# A minibinder against UPF0200 protein ENF63_00575

The binder covered a mostly helical surface of UPF0200 protein ENF63_00575, from the TACK group of archaea, where hydrophobic side chains lay among charged ones. All structures and binding effects described here were predicted by a model, and none was measured in an experiment.

Target sequence: MNCGEKGLPSKKVVGIAGMPGAGKTLAAKIAKEMNFEVVVMGDIVREEAKKRGLAPNPENLGKLMLQMREKEGPAVIAKKCIPKIEEAKTDIVIVDGVRSLHEVKEFRRFFPNFIILAVHASPKTRFERLFKRKRSDDPEKWATFLERDMRELKVGLGHVIALADQLIVNEGSKAEFEEKVRDFLRKVIKDG

Starting binder, 64 residues: NSELFQMMMKNYLEMFQEFLEEAKKDGTLTEEQVKKLEELLKAFEKNPADGFEEFIDVFLEIFQ

The two are predicted to dock like this:
Amino acid sequence: MNCGEKGLPSKKVVGIAGMPGAGKTLAAKIAKEMNFEVVVMGDIVREEAKKRGLAPNPENLGKLMLQMREKEGPAVIAKKCIPKIEEAKTDIVIVDGVRSLHEVKEFRRFFPNFIILAVHASPKTRFERLFKRKRSDDPEKWATFLERDMRELKVGLGHVIALADQLIVNEGSKAEFEEKVRDFLRKVIKDG
Amino acid sequence: NSELFQMMMKNYLEMFQEFLEEAKKDGTLTEEQVKKLEELLKAFEKNPADGFEEFIDVFLEIFQ
Repeated sequence: MNCGEKGLPSKKVVGIAGMPGAGKTLAAKIAKEMNFEVVVMGDIVREEAKKRGLAPNPENLGKLMLQMREKEGPAVIAKKCIPKIEEAKTDIVIVDGVRSLHEVKEFRRFFPNFIILAVHASPKTRFERLFKRKRSDDPEKWATFLERDMRELKVGLGHVIALADQLIVNEGSKAEFEEKVRDFLRKVIKDG
Repeated sequence: NSELFQMMMKNYLEMFQEFLEEAKKDGTLTEEQVKKLEELLKAFEKNPADGFEEFIDVFLEIFQ
């Protein structure tokens, strides 16, 4: 039941989606600098990994997040984030790491003003940023990169990015990307 | 976002083709594994709804 806690204003929630290395972390950092409260979906998986005694490397976290979705349903991580969003002290909340349309649907049941910002960069650009190398220089790191991307696509991240409400392409300078993020967030405040 | 979706799909097709060529040369994948993944990529290229999920599943199974 999404009663929205009768009589309370709905929070405006902005989900951030992006493949690894696209710039999602920097976007979330800027949001924090602008005093937005940020709920990190990946923290749900990291806390579960800690409970299981798993090292929190990208491989273990990726496998664990697939396992959680398979066992408890595709929206499990979103469901665990909803109380954290409701408890936030601000009317506008950023949710970092939306990965599937099932999660989008779950968030929209509770937050009618939910929108998605996609942050996109090509796989070549993202690999070079994460490893500071071309893929021909290190085939094992390239395989690791692809494995991580495949796990994100398996849960539905490609569909979330493709259907996002807003898009920021991060192929240029850091300064250009930062200004695009600030402009977007200023619009969220103004519209909100 | 159809244009973004098409660009993403083209980028991944190119990336996987290059990965499979290099993986065969350096022994990361057997020729049988490369052939299977190439067949799935061809199905994906003809119809993006086909072959992609199976490609991901087979890829992840190999690297488990």

The binder met the target with helices 1 and 3. Each new design was made from the best so far, called the working design, and compared with it.

## The N-terminus and the aromatic contacts

The first substitution was N to S at position 1, where the asparagine had no steady target contact. Predicted binding was unchanged, and the starting design stayed in place. S1 formed a backbone-to-backbone hydrogen bond with target A162, which requires no particular side chain.

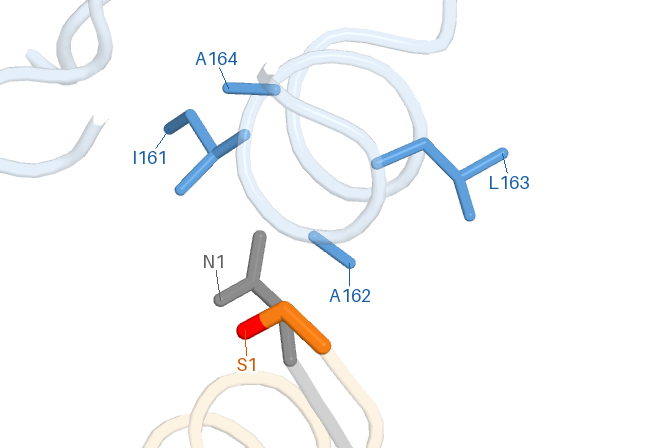
N to S at position 1 near target I161, A162, L163 and A164, with the old side chain gray, the new one orange and target residues blue. Each close-up shows one of several predicted models, with close polar atoms joined by dashes; the text follows the consensus of the predictions, so the two can differ.

The next design combined F to M at position 52 with F to S at position 63, replacing rings that rested on target L153 and A143, respectively. The model rated binding about the same, so neither was kept. M52 had no steady contact and S63 only grazed target E147. Both rings may have been dispensable, although a new salt bridge from binder E22 to target R135 could have offset their loss.

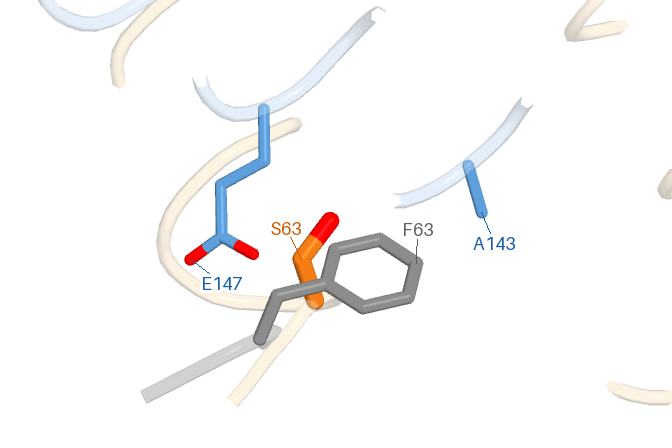
F to S at position 63, with target A143 and E147.

F to Y at position 19 added a hydroxyl to a ring lying against target W142, A143 and L146. This left predicted binding level and was not adopted. Y19 retained only the L146 contact, which suggested some tolerance in how the ring sat.

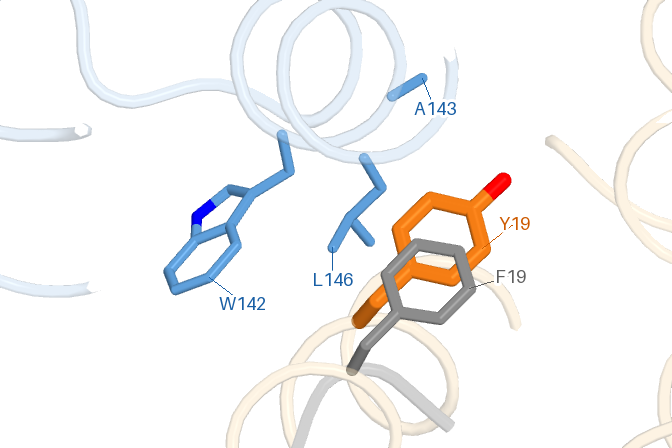
F to Y at position 19, with target W142, A143 and L146.

## The patch around target M150

N to Y at position 1, I to Q at position 56 and L to W at position 60 came together. N1 had no steady partner, I56 touched target M150, L153 and K154, and L60 touched E147, M150, R151 and K154. A large predicted loss followed, and the design was dropped. The model could not place the binder reliably. A polar amide and a bulky indole may have fitted this patch poorly, but their effects could not be separated.

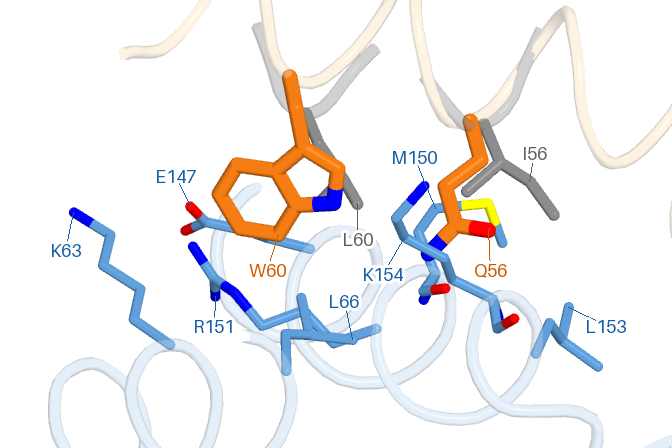
L to W at position 60 and I to Q at position 56, laid onto the earlier pose, with target residues including M150, L153 and K154.

Another design paired Y to I at position 12 with L to F at position 60. Beside the leucine's patch, Y12 lay against target P123, D149, M150 and L153 and hydrogen-bonded to R126 and D149. The pair was expected to reduce affinity and was set aside. Its pose was uncertain, but isoleucine has no hydroxyl to make those bonds, a plausible cost.

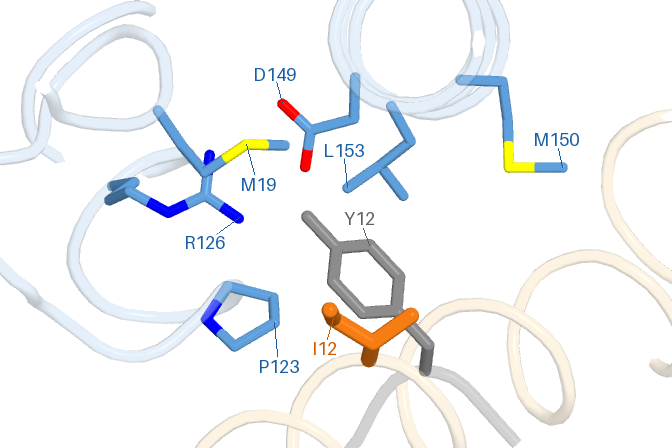
Y to I at position 12, with target residues including P123, R126 and D149.

F to G at position 5, Y to K at position 12 and I to L at position 56 altered the contact with target A162, the tyrosine's network and the isoleucine's packing around M150. By the model, this design was far less likely to bind, and it was discarded. Again no dependable pose emerged. Glycine can destabilize a helix, and lysine may have been unwelcome near target R126.

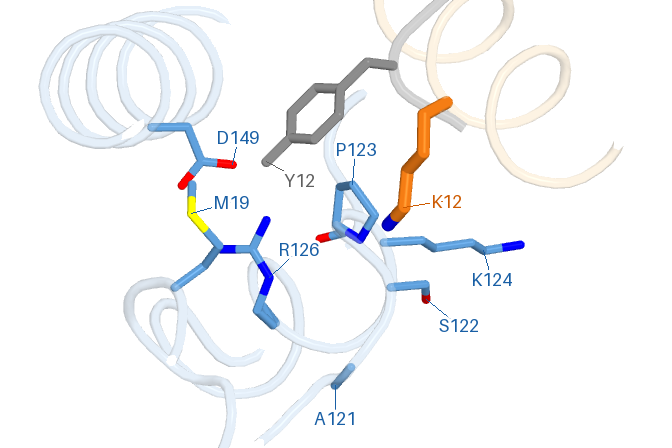
Y to K at position 12, laid onto the earlier pose, with target residues including P123, R126 and D149.

## Along helix 1

L to V at position 4 accompanied D to S at position 26. L4 sat against target I161 and L167, while D26 only brushed P139. Predicted binding improved, and this became the working design. V4 touched target A162, and S26 remained marginal. Binder M7 gained contact with target H120, and binder F16 with L146. The smaller valine may have let the helix settle differently, though neither substitution was tested alone.

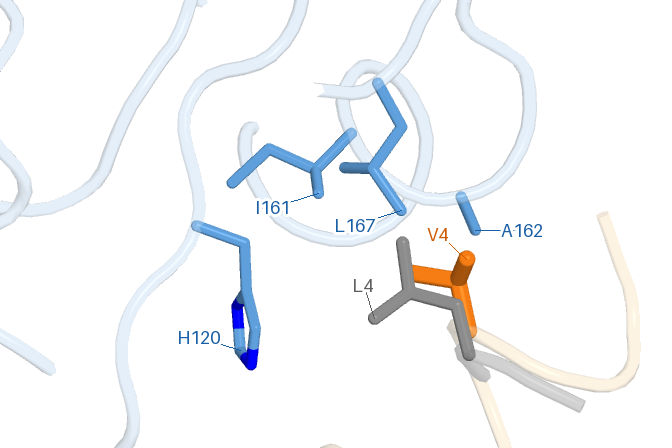
L to V at position 4, with target H120, I161, A162 and L167.

Next came V to F at position 4, E to A at position 18 and F to E at position 19. V4 touched target A162, E18 formed a salt bridge with R135, and F19 covered W142, A143 and L146. The result was a predicted loss, so the working design stood. F4 reached target L167, and A18 lost the salt bridge. E19 hydrogen-bonded to target W142 and still touched L146, but a charge probably suited that nonpolar surface poorly.

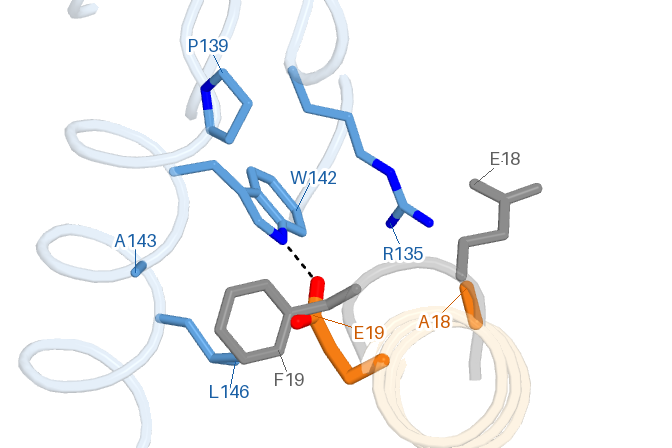
F to E at position 19 and E to A at position 18, with target residues including R135, W142 and L146.

M to L at position 8 and M to W at position 15 replaced methionines on target I161 and on P123, K124 and W142, respectively. Predicted binding was reduced, and both methionines stayed. L8 touched target G158 instead, while W15 added F127, F145 and L146. That broader contact did not explain the result; methionine's flexibility may have mattered at either site.

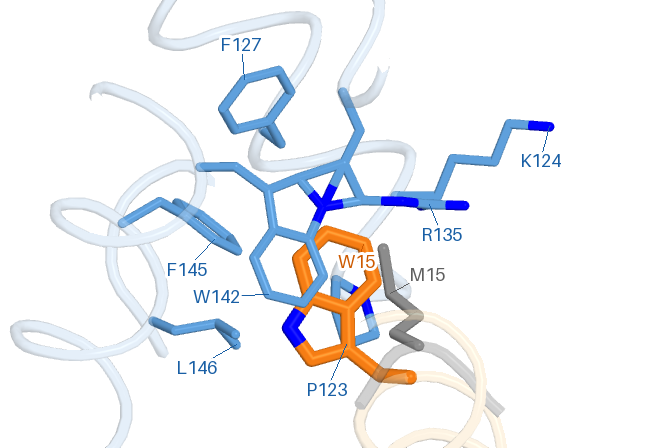
M to W at position 15, with target residues including P123, F127, W142 and F145.

## The charged and polar rim

D to V at position 57 replaced an aspartate that formed a salt bridge with target K154. The substitution was expected to reduce affinity and was not retained. V57 had no steady contact. Binder E53 took over the bridge, but binder Y12 and F16 lost target M150, suggesting that the aspartate had helped position the binder.

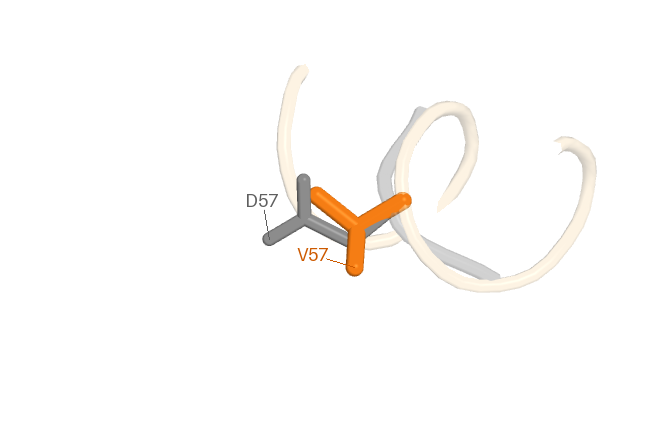
D to V at position 57, with the old binder laid onto the new pose and no target residue close enough to draw.

N to S at position 1 returned with F to Y at position 5 and N to E at position 11. In the working design, N1 had a backbone hydrogen bond to target A162, F5 rested on A162, and N11 touched P123. The predicted gain was large, and all three were carried forward. S1 and Y5 preserved the old contacts. E11 hydrogen-bonded to target H120 and lay against S122 and P123, despite the like charge of target E171 nearby. The new bond was a plausible contributor, although it was never isolated.

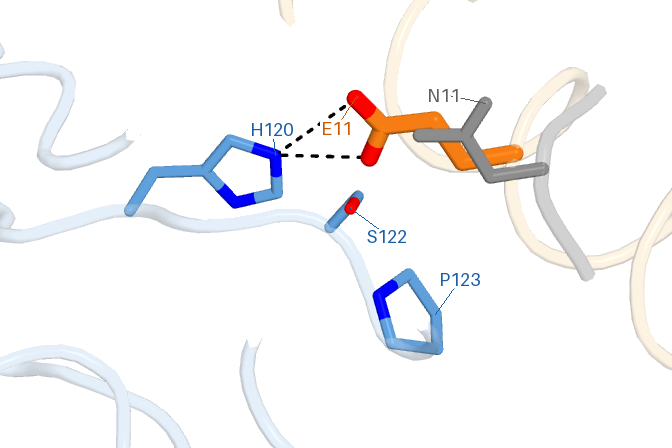
N to E at position 11, with target H120, S122 and P123.

## The surface around target A143

S to M at position 2 and A to W at position 23 changed residues with no steady target contact. The model made this design less likely to bind, and it was dropped. M2 stayed clear of the target. W23 lay on target P139 and A143 and hydrogen-bonded to the P139 backbone, but binder F19 lost A143, perhaps displaced by the indole.

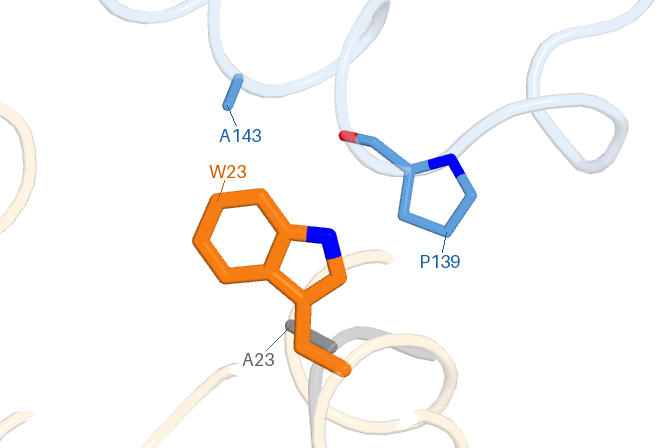
A to W at position 23, with target P139 and A143.

Q to L at position 6, which had no steady partner, was combined with F to L at position 19, on target W142, A143 and L146. Predicted binding fell sharply, and neither was kept. L6 gained no steady contact, and L19 lost A143. Leucine may have covered this surface less well than a ring.

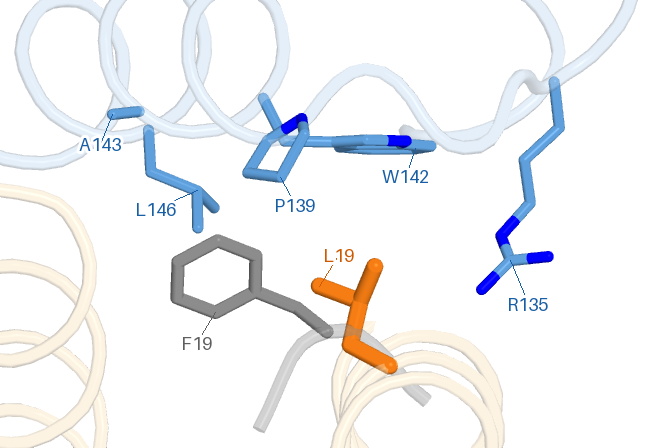
F to L at position 19, with target residues including W142, A143 and L146.

F to Y at position 19 was revisited alongside L to N at position 60. The phenylalanine held its usual patch, and the leucine touched target E147, M150 and R151. This gave a predicted loss, leaving the working design in place. Y19 again touched only L146, while N60 touched only M150 and hydrogen-bonded to its backbone. Since Y19 had been neutral in the starting design, the lost leucine packing was the likelier cause.

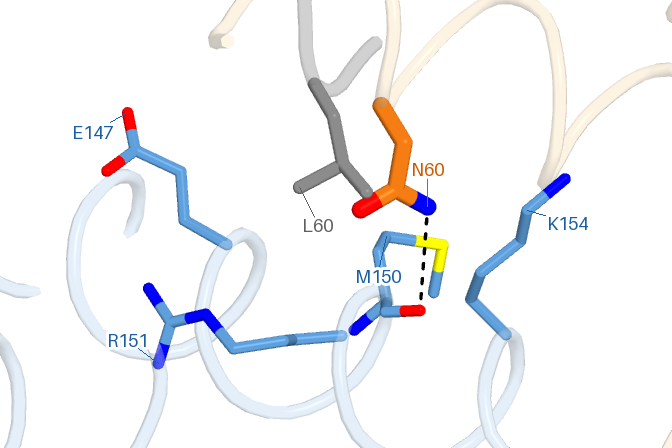
L to N at position 60, with target E147, M150, R151 and K154.

A further design joined F to L at position 19, I to V at position 56 and F to M at position 63. F19 covered target W142, A143 and L146; I56 touched M150, L153 and K154; and F63 touched A143. These were expected to reduce affinity greatly and were discarded. L19 kept only L146, V56 only M150, and M63 retained A143. The smaller side chains at 19 and 56 probably left the interface underpacked.

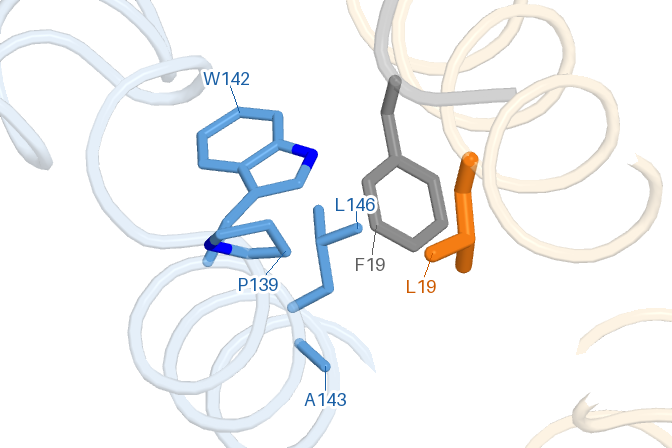
F to L at position 19, with target P139, W142, A143 and L146.

## Around target I161 and L146

M to W at position 8, T to I at position 28 and F to Y at position 63 were tried together. M8 touched target I161, T28 skimmed P139, and F63 rested on A143. Predicted binding was much reduced, and the design was abandoned. W8 spread over target M19, H120, L153, G158 and I161, I28 settled on P139, and Y63 added E147. However, binder V4 lost target I161 and L167, and Y5 lost A162, so the indole may have pushed that end of the helix away.

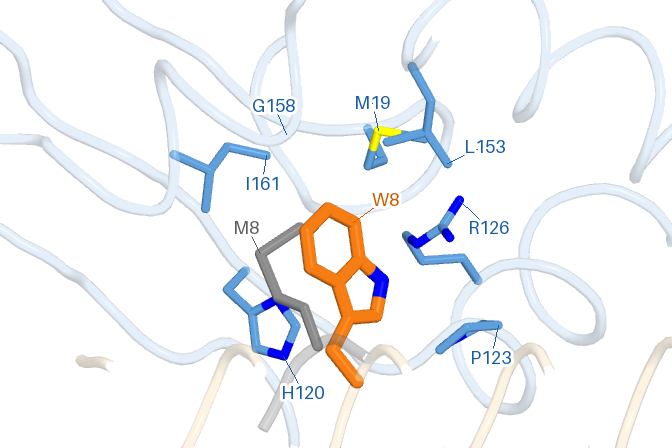
M to W at position 8, with target residues including H120, L153, G158 and I161.

F to T at position 16 replaced a ring lying against target L146 and M150. Predicted binding improved, and the substitution was adopted. T16 made only faint contact with those residues, while binder Y5 gained target G158 and H159, and binder M8 gained H120. Removing bulk may have let helix 1 seat better, since the local contacts alone did not explain the gain.

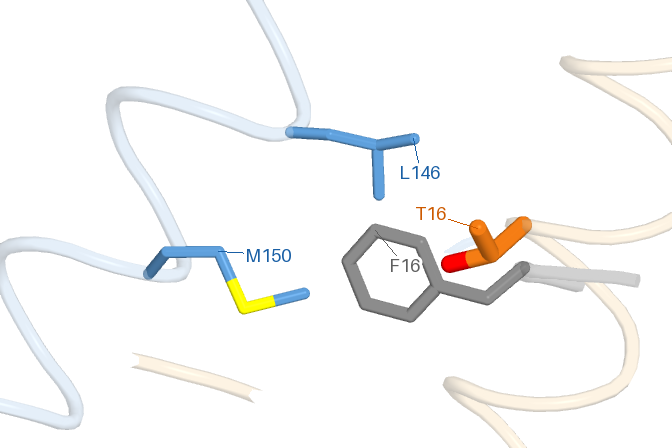
F to T at position 16, with target L146 and M150.

## What the target favors

That design was the best overall, with a confidently modelled interface and far better predicted binding than the start. It carried the substitutions to S1, V4, Y5, E11, T16 and S26.

Final binder: SSEVYQMMMKEYLEMTQEFLEEAKKSGTLTEEQVKKLEELLKAFEKNPADGFEEFIDVFLEIFQ

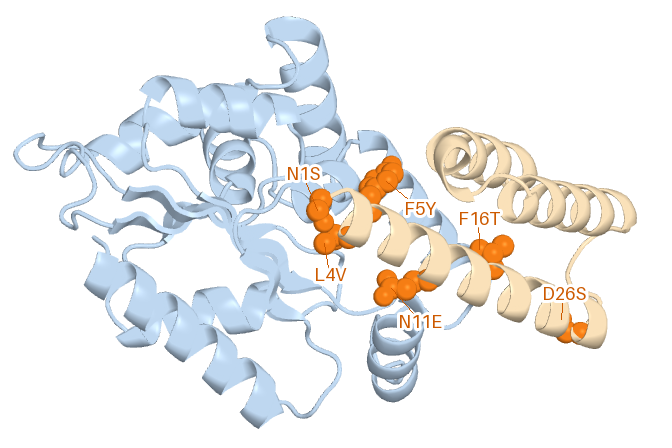
The final complex, with the target pale blue, the binder pale orange and side chains that differ from the start as orange spheres.

The predictions favored a hydrophobic core with specific polar partners. On binder helix 1, that meant tyrosine at 12 for target R126 and D149, an aromatic ring at 19 over W142 and L146, and methionines at 8 and 15. Threonine was preferred to phenylalanine at 16. V4 and Y5 on target A162, and E11 bonded to H120, belonged to combinations with predicted gains. On helix 3, the model favored I56 and L60 over target M150, with D57 paired to K154, while positions 52 and 63 appeared more tolerant.

The predictions argued against losing D57 and, less certainly because substitutions were combined, against replacing Y12, putting leucine or glutamate at 19, or making 56 or 60 polar. Every design that introduced a tryptophan had reduced predicted binding, even where the new ring touched more of the target.